A phenylalanine is the lone aromatic residue in this site on chorismate mutase from Burkholderiales, a mostly helical surface shared with small nonpolar and charged side chains. The binder is a nanobody, and both chains are numbered sequentially rather than by an antibody scheme.

Target: MTRAIEKVKPCQDMQDVRGAINALDDVLVPLLVERVAYMTQAARIKQRASQVRDEARIEDIVRRVRQAALREGGDSDVIEQIYRSMMEACIAFEEREFVRLRETSNQGEGA

Starting nanobody: QVQLVQSGGGLVQAGGSLRLSCAASVRLSDLFGMGWYRQAPGKQRELVADIFLSGNIYYADSGKGRFTISRDNAKNTVYLQMNRLKPEDTAVYYCHALDAEDPDTAAWGQGTQVTVSS

Predicted structure:
Amino acid sequence: MTRAIEKVKPCQDMQDVRGAINALDDVLVPLLVERVAYMTQAARIKQRASQVRDEARIEDIVRRVRQAALREGGDSDVIEQIYRSMMEACIAFEEREFVRLRETSNQGEGA
Amino acid sequence: QVQLVQSGGGLVQAGGSLRLSCAASVRLSDLFGMGWYRQAPGKQRELVADIFLSGNIYYADSGKGRFTISRDNAKNTVYLQMNRLKPEDTAVYYCHALDAEDPDTAAWGQGTQVTVSS
Repeated sequence: MTRAIEKVKPCQDMQDVRGAINALDDVLVPLLVERVAYMTQAARIKQRASQVRDEARIEDIVRRVRQAALREGGDSDVIEQIYRSMMEACIAFEEREFVRLRETSNQGEGA
Repeated sequence: QVQLVQSGGGLVQAGGSLRLSCAASVRLSDLFGMGWYRQAPGKQRELVADIFLSGNIYYADSGKGRFTISRDNAKNTVYLQMNRLKPEDTAVYYCHALDAEDPDTAAWGQGTQVTVSS
């Protein structure tokens, strides 16, 4: 099975580099949209506000993505940094969704 | 049930500023999220800003860059500072809160009129 690092082709100039990155972003953005959208479902399913941030799950994800980065021939430190920033954005979004989904549950205020 | 009592608001000329206050009947550390909605005549109620127990803040586009949400834990109060007000900001503003221990019940303040004249 071809590792991700082996798919990277030599580039002659920055136009080649930017073209390759743009093509990768066309694949990445839809996947990220899908990943973020699962936070709405997590916000619906979690029964307590304290569950929105799960430190044990965060560290489990980091462990898994570091291992995956290594298997693909990549830099696990860089991939961890990216994932930690992404997870903070996702947790912030989940907080918004947790409140939003419950704002209509109170009969007296706006249902 | 959390009770929210609003103060502030009123009539101001375009370009002016107002500060809205919302005092909670419980400690702010007992609330997961607190913030502001507004409803203009003939429009649906819309989010303005939220501040969460974590310290994360969210601003809706309509007030971004002009409005600032903050909290004072000693006074159990959340504030909305509104600067460079426009006639389009004219609405009834409602604060809201979600209890951290009972998140299936939301609380709303009584509403505060903000009127921005041109």

All structures and binding outcomes here come from computation, not measurement. Each candidate carries swaps made on the incumbent, the best design so far.

## Candidate 1

How is predicted binding affected by P103S with D104E? Negatively. In the starting binder, Pro103 rests on target Phe98 and Asp104 forms a salt bridge with target Arg102. Glutamate keeps the charge, yet these CDR3 swaps leave the pose uncertain, and neither can be singled out.

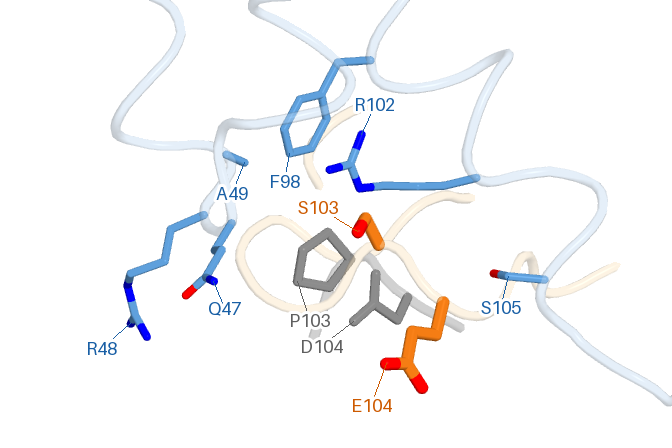
P103S and D104E, overlaid on the earlier pose near target Phe98 and Arg102, with old side chains gray, new ones orange and target residues blue. Dashes in these pictures mark polar contacts in a single prediction; the text counts only contacts that most of the models share.

## Candidate 2

Is the F52W variant predicted to bind more strongly than the incumbent, or more weakly? Much more weakly. The binder's Phe52, in CDR2, lies against target Glu95, Arg96 and Val99. Tryptophan yields no reliable pose, suggesting that its larger ring fits this surface poorly.

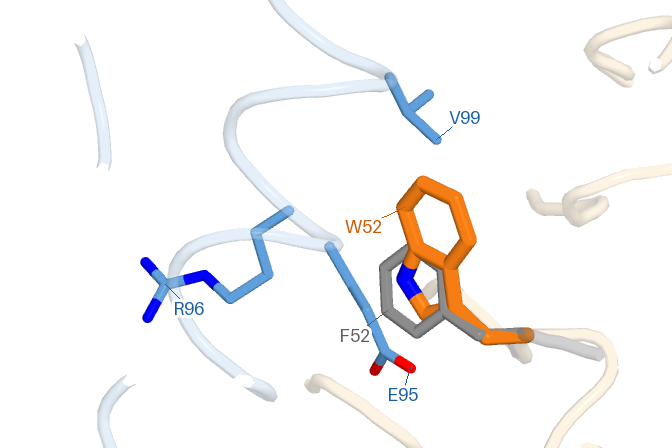
F52W, overlaid on the earlier pose beside target Glu95, Arg96 and Val99.

## Candidate 3

Does G33V with D104N affect binding? It seems to: predicted binding improves. In CDR1, valine reaches target Val99, where glycine had no steady contact. Binder Asn104 trades the Arg102 salt bridge for a backbone hydrogen bond to target Asn106. The new nonpolar contact may help offset the lost charge pair and two lost packing contacts, though neither swap is tested alone. Both carry forward.

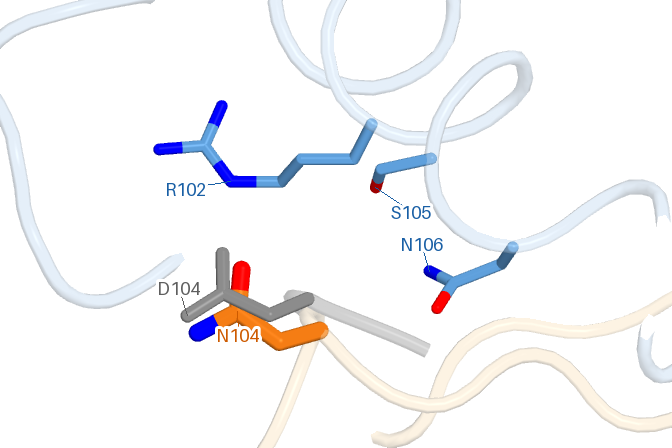
D104N near target Arg102 and Asn106.

## Candidate 4

What do Y58K and N104S do to predicted binding? They weaken it. Binder Ser104 keeps the backbone hydrogen bond to target Asn106. In CDR2, Lys58 touches target Arg96 as tyrosine did, but brings two positive charges together, making repulsion a plausible cause.

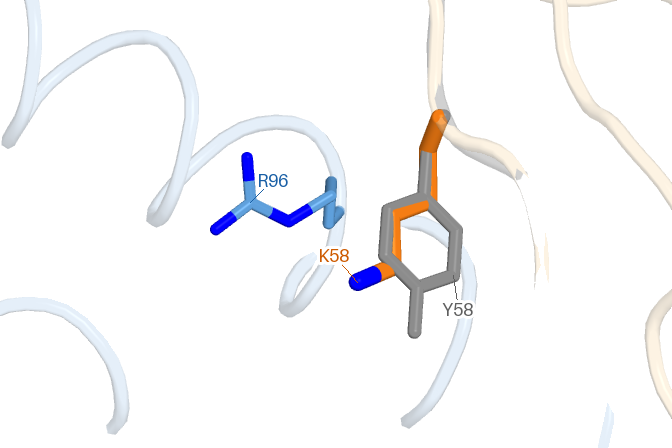
Y58K beside target Arg96.

## Candidate 5

Which describes the F32L variant in the predictions, stronger or weaker? Far weaker. The binder's Phe32, in CDR1, nestles among target Ala49, Glu95, Phe98 and Val99. Leucine is also nonpolar but gives no dependable pose, so the ring's size and flat shape probably matter.

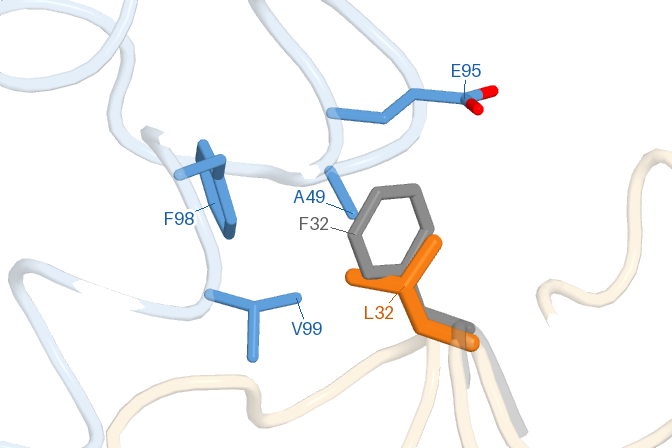
F32L among target Ala49, Glu95, Phe98 and Val99.

## Candidate 6

Does F52Y with L98E change binding? Apparently: predicted binding falls sharply, with no trustworthy pose. Binder Phe52 and Leu98, the latter in CDR3, both touch target Val99 in the incumbent. Adding a hydroxyl and a charge around that nonpolar residue could be costly, but their effects cannot be separated.

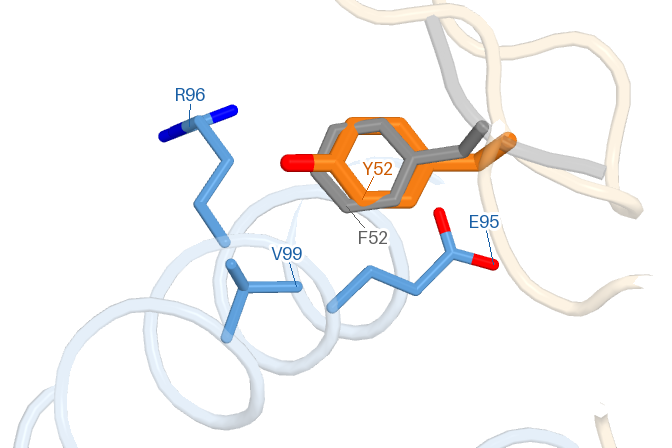
F52Y beside target Glu95, Arg96 and Val99.

## Candidate 7

How does predicted binding respond to F32T with E101S? Very negatively, and the pose is again uncertain. The binder's Glu101 only grazes target Arg48, whereas Phe32 is well surrounded. Since F32L alone does great harm, losing the ring is the likelier cause.

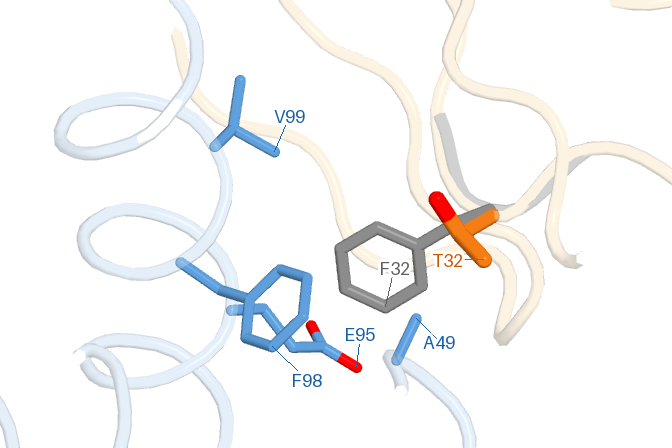
F32T, overlaid on the earlier pose among target Ala49, Glu95, Phe98 and Val99.

## Candidate 8

Is the A100L variant expected to be a stronger binder or a weaker one? A stronger one. Alanine at this CDR3 position hardly reaches target Ala49 and Ser50. Leucine packs against both and forms backbone-to-backbone hydrogen bonds with them, so its bulk seems to seat the loop.

Binder Glu101 also gains contacts with target Arg48 and Ser50, and Phe32 regains one with target Val52, while Pro103 leaves target Phe98. The swap is kept.

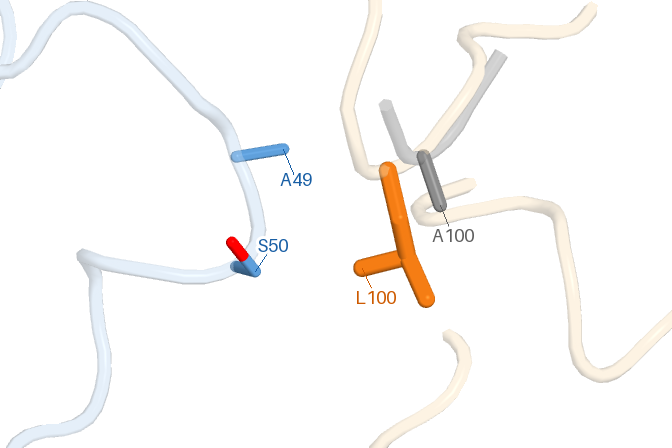
A100L against target Ala49 and Ser50.

## Candidate 9

Does P103S with A106L affect binding? It appears to: predicted binding improves. Where binder Pro103 touched target Gln47, serine contacts target Arg48, Ala49 and Phe98. It hydrogen bonds to the Ala49 backbone and makes a backbone hydrogen bond with target Arg102. Unlike proline, serine can donate such bonds.

Binder Leu106 packs against target Glu103, which alanine only brushed, although binder Leu98 and Glu101 each lose a contact. Both swaps stay and share the credit. P103S fared differently in the first candidate, with another partner swap and a different loop around it.

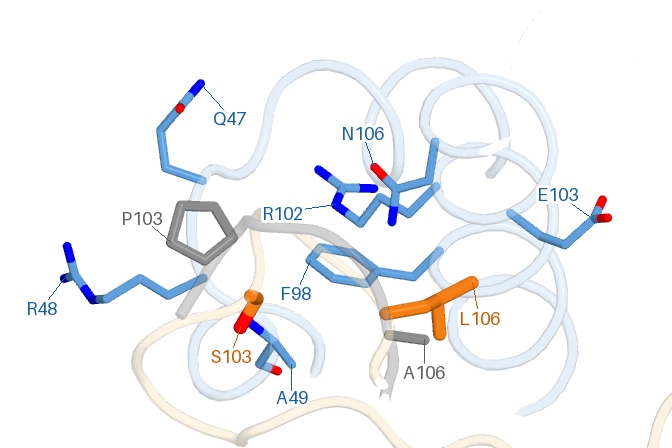
P103S and A106L near target Arg48, Ala49, Phe98, Arg102 and Glu103.

## Candidate 10

How is predicted binding affected by L98W with T105S? Very negatively. Binder Leu98 lay on target Phe98, while tryptophan instead meets target Arg102 and Glu103, hydrogen bonding to the latter. Binder Ser105 loses threonine's contact with target Asn106, and Ser103 shifts from target Arg48 and Ala49 toward Gln47. The bulky ring may be displacing CDR3.

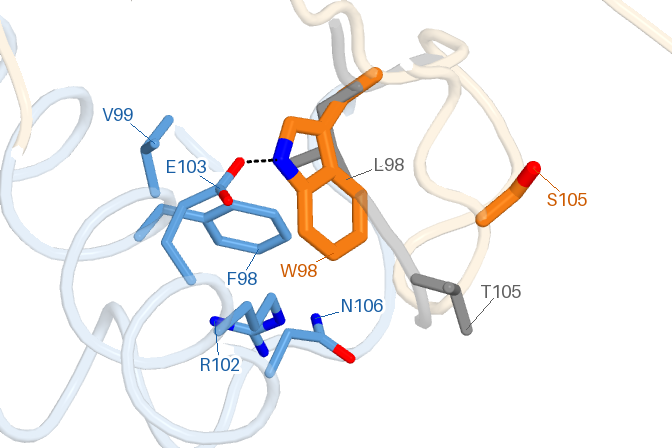
L98W and T105S near target Phe98, Arg102, Glu103 and Asn106.

## Candidate 11

Stronger or weaker: what is predicted for N56K with L100M? Weaker. In CDR2, Lys56 replaces asparagine's hydrogen bond to target Glu95 with a salt bridge and touches target Ala92. Binder Met100 keeps the backbone bonds but stops packing against target Ala49. That loss, or lysine's flexibility, may outweigh the new charge pair.

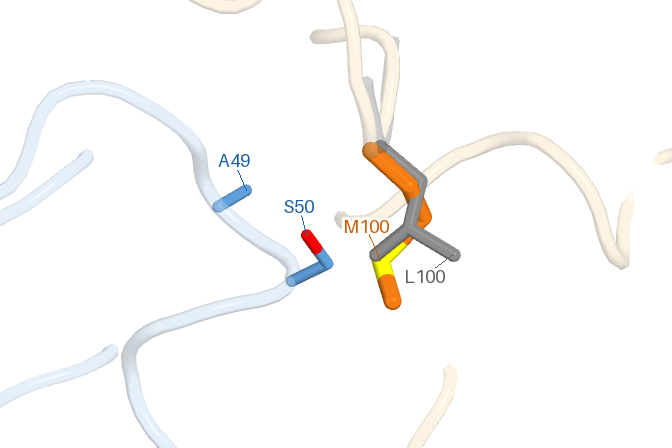
L100M beside target Ala49 and Ser50.

## Candidate 12

Does L98F with S103T alter binding? It seems to: predicted binding weakens. The binder's Phe98 keeps leucine's contact with the target's Phe98 and adds target Arg102. Binder Thr103, however, loses serine's hydrogen bonds and touches only target Gln47. Its extra methyl may not fit, or the neighboring ring may move the loop.

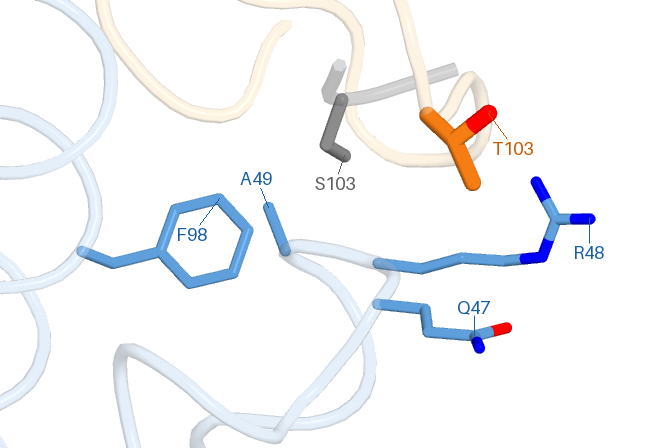
S103T near target Gln47, Arg48, Ala49 and Phe98.

## Candidate 13

What happens to predicted binding with L100A and S103A? It declines. Binder Ala100 retains the backbone bonds to target Ala49 and Ser50 but loses the packing. Binder Ala103 touches only target Phe98, without serine's hydrogen bonds. Backbone pairing apparently cannot make up for the trimmed side chains.

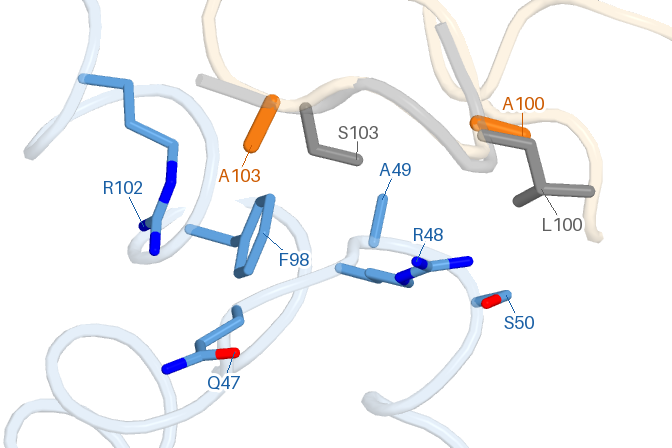
S103A and L100A near target Ala49, Ser50 and Phe98.

## Candidate 14

Does N56T with D99Q make a stronger or a weaker predicted binder? A weaker one. Binder Thr56 loses the hydrogen bond to target Glu95, perhaps because it is too short. In CDR3, Gln99 skims target Ala49 just as aspartate did, while Ser103 stops packing there. Either loss could contribute.

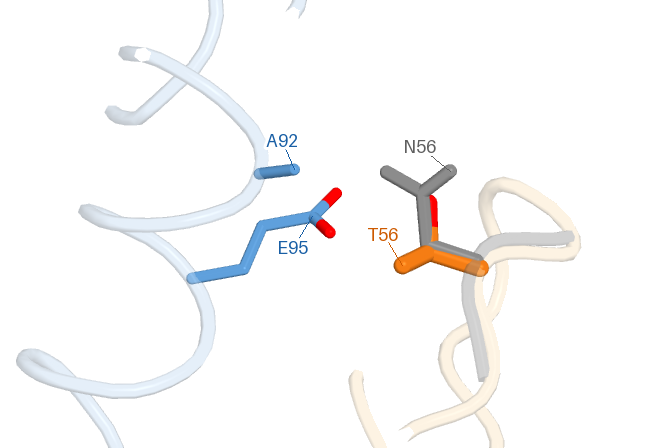
N56T near target Ala92 and Glu95.

## Candidate 15

Is binding affected by N56E with Y58V? Seemingly so: it weakens in the prediction. Binder Glu56 gives up the hydrogen bond to target Glu95, touches target Ala92 and forms a salt bridge with target Arg96. Binder Val58 still meets that arginine, but with a smaller side chain than tyrosine. The new bridge apparently does not repay these changes.

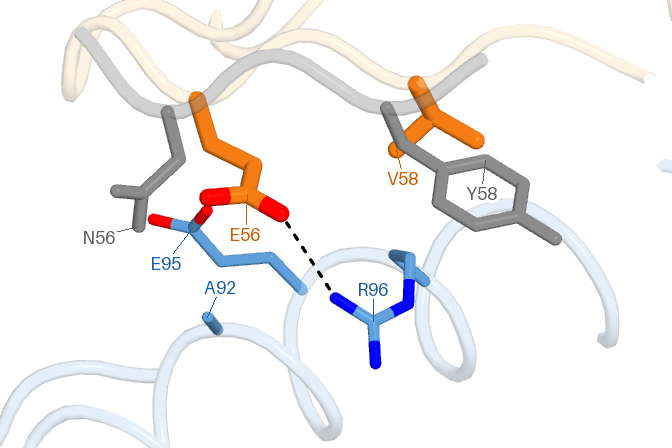
N56E and Y58V near target Ala92, Glu95 and Arg96.

## Candidate 16

How do F52T and T105P affect predicted binding? Very negatively, leaving no convincing pose. The binder loses the ring that covers target Glu95, Arg96 and Val99, while proline replaces the threonine touching target Asn106 and may constrain CDR3. Either could be responsible, though F52W shows that position 52 is sensitive on its own.

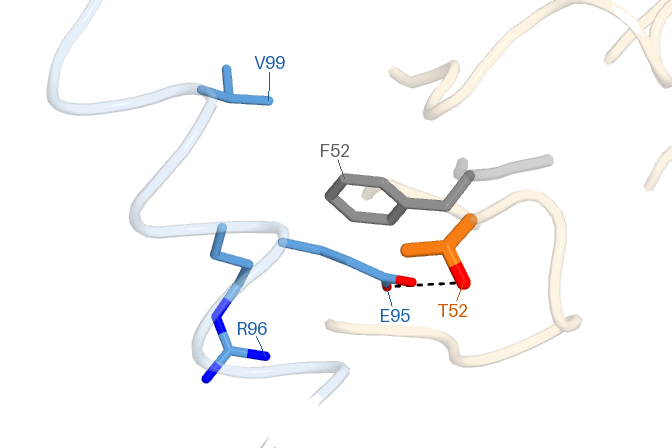
F52T, overlaid on the earlier pose beside target Glu95, Arg96 and Val99.

## What the target wants

The best design is candidate 9, carrying G33V, A100L, P103S, D104N and A106L. Its modelled interface is confident, and it is predicted to bind far better than the start.

Final nanobody: QVQLVQSGGGLVQAGGSLRLSCAASVRLSDLFVMGWYRQAPGKQRELVADIFLSGNIYYADSGKGRFTISRDNAKNTVYLQMNRLKPEDTAVYYCHALDLEDSNTLAWGQGTQVTVSS

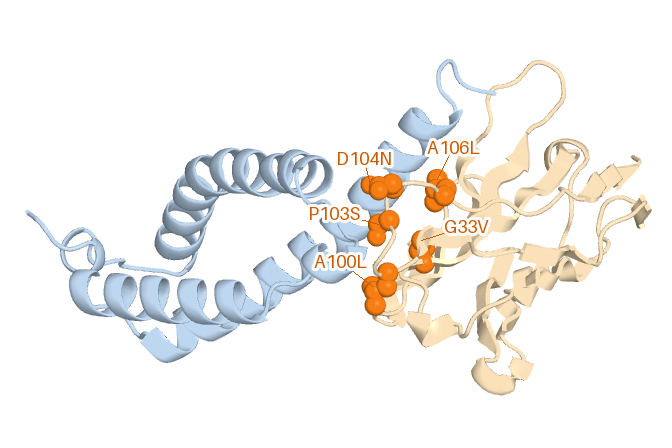
The final complex, with the target pale blue, the binder pale orange and side chains that differ from the start as orange spheres.

The predictions favor nonpolar cover around target Phe98 and Val99: phenylalanine at binder positions 32 and 52, supported by Val33 and Leu98. In CDR3, they favor leucine at 100 against target Ala49 and Ser50, a small hydrogen bond donor at 103, and leucine at 106 against target Glu103. The final binder's Glu101 also pairs with target Arg48. In CDR2, the favored designs keep neutral Ser54 and Asn56 bonded to target Glu95, with Tyr58 on target Arg96.

The predictions argue against replacing either phenylalanine and, less firmly because those swaps come in pairs, against charge or extra bulk at binder position 98 and a positive charge facing target Arg96. Close packing and well-placed hydrogen bonds appear more useful here than added salt bridges.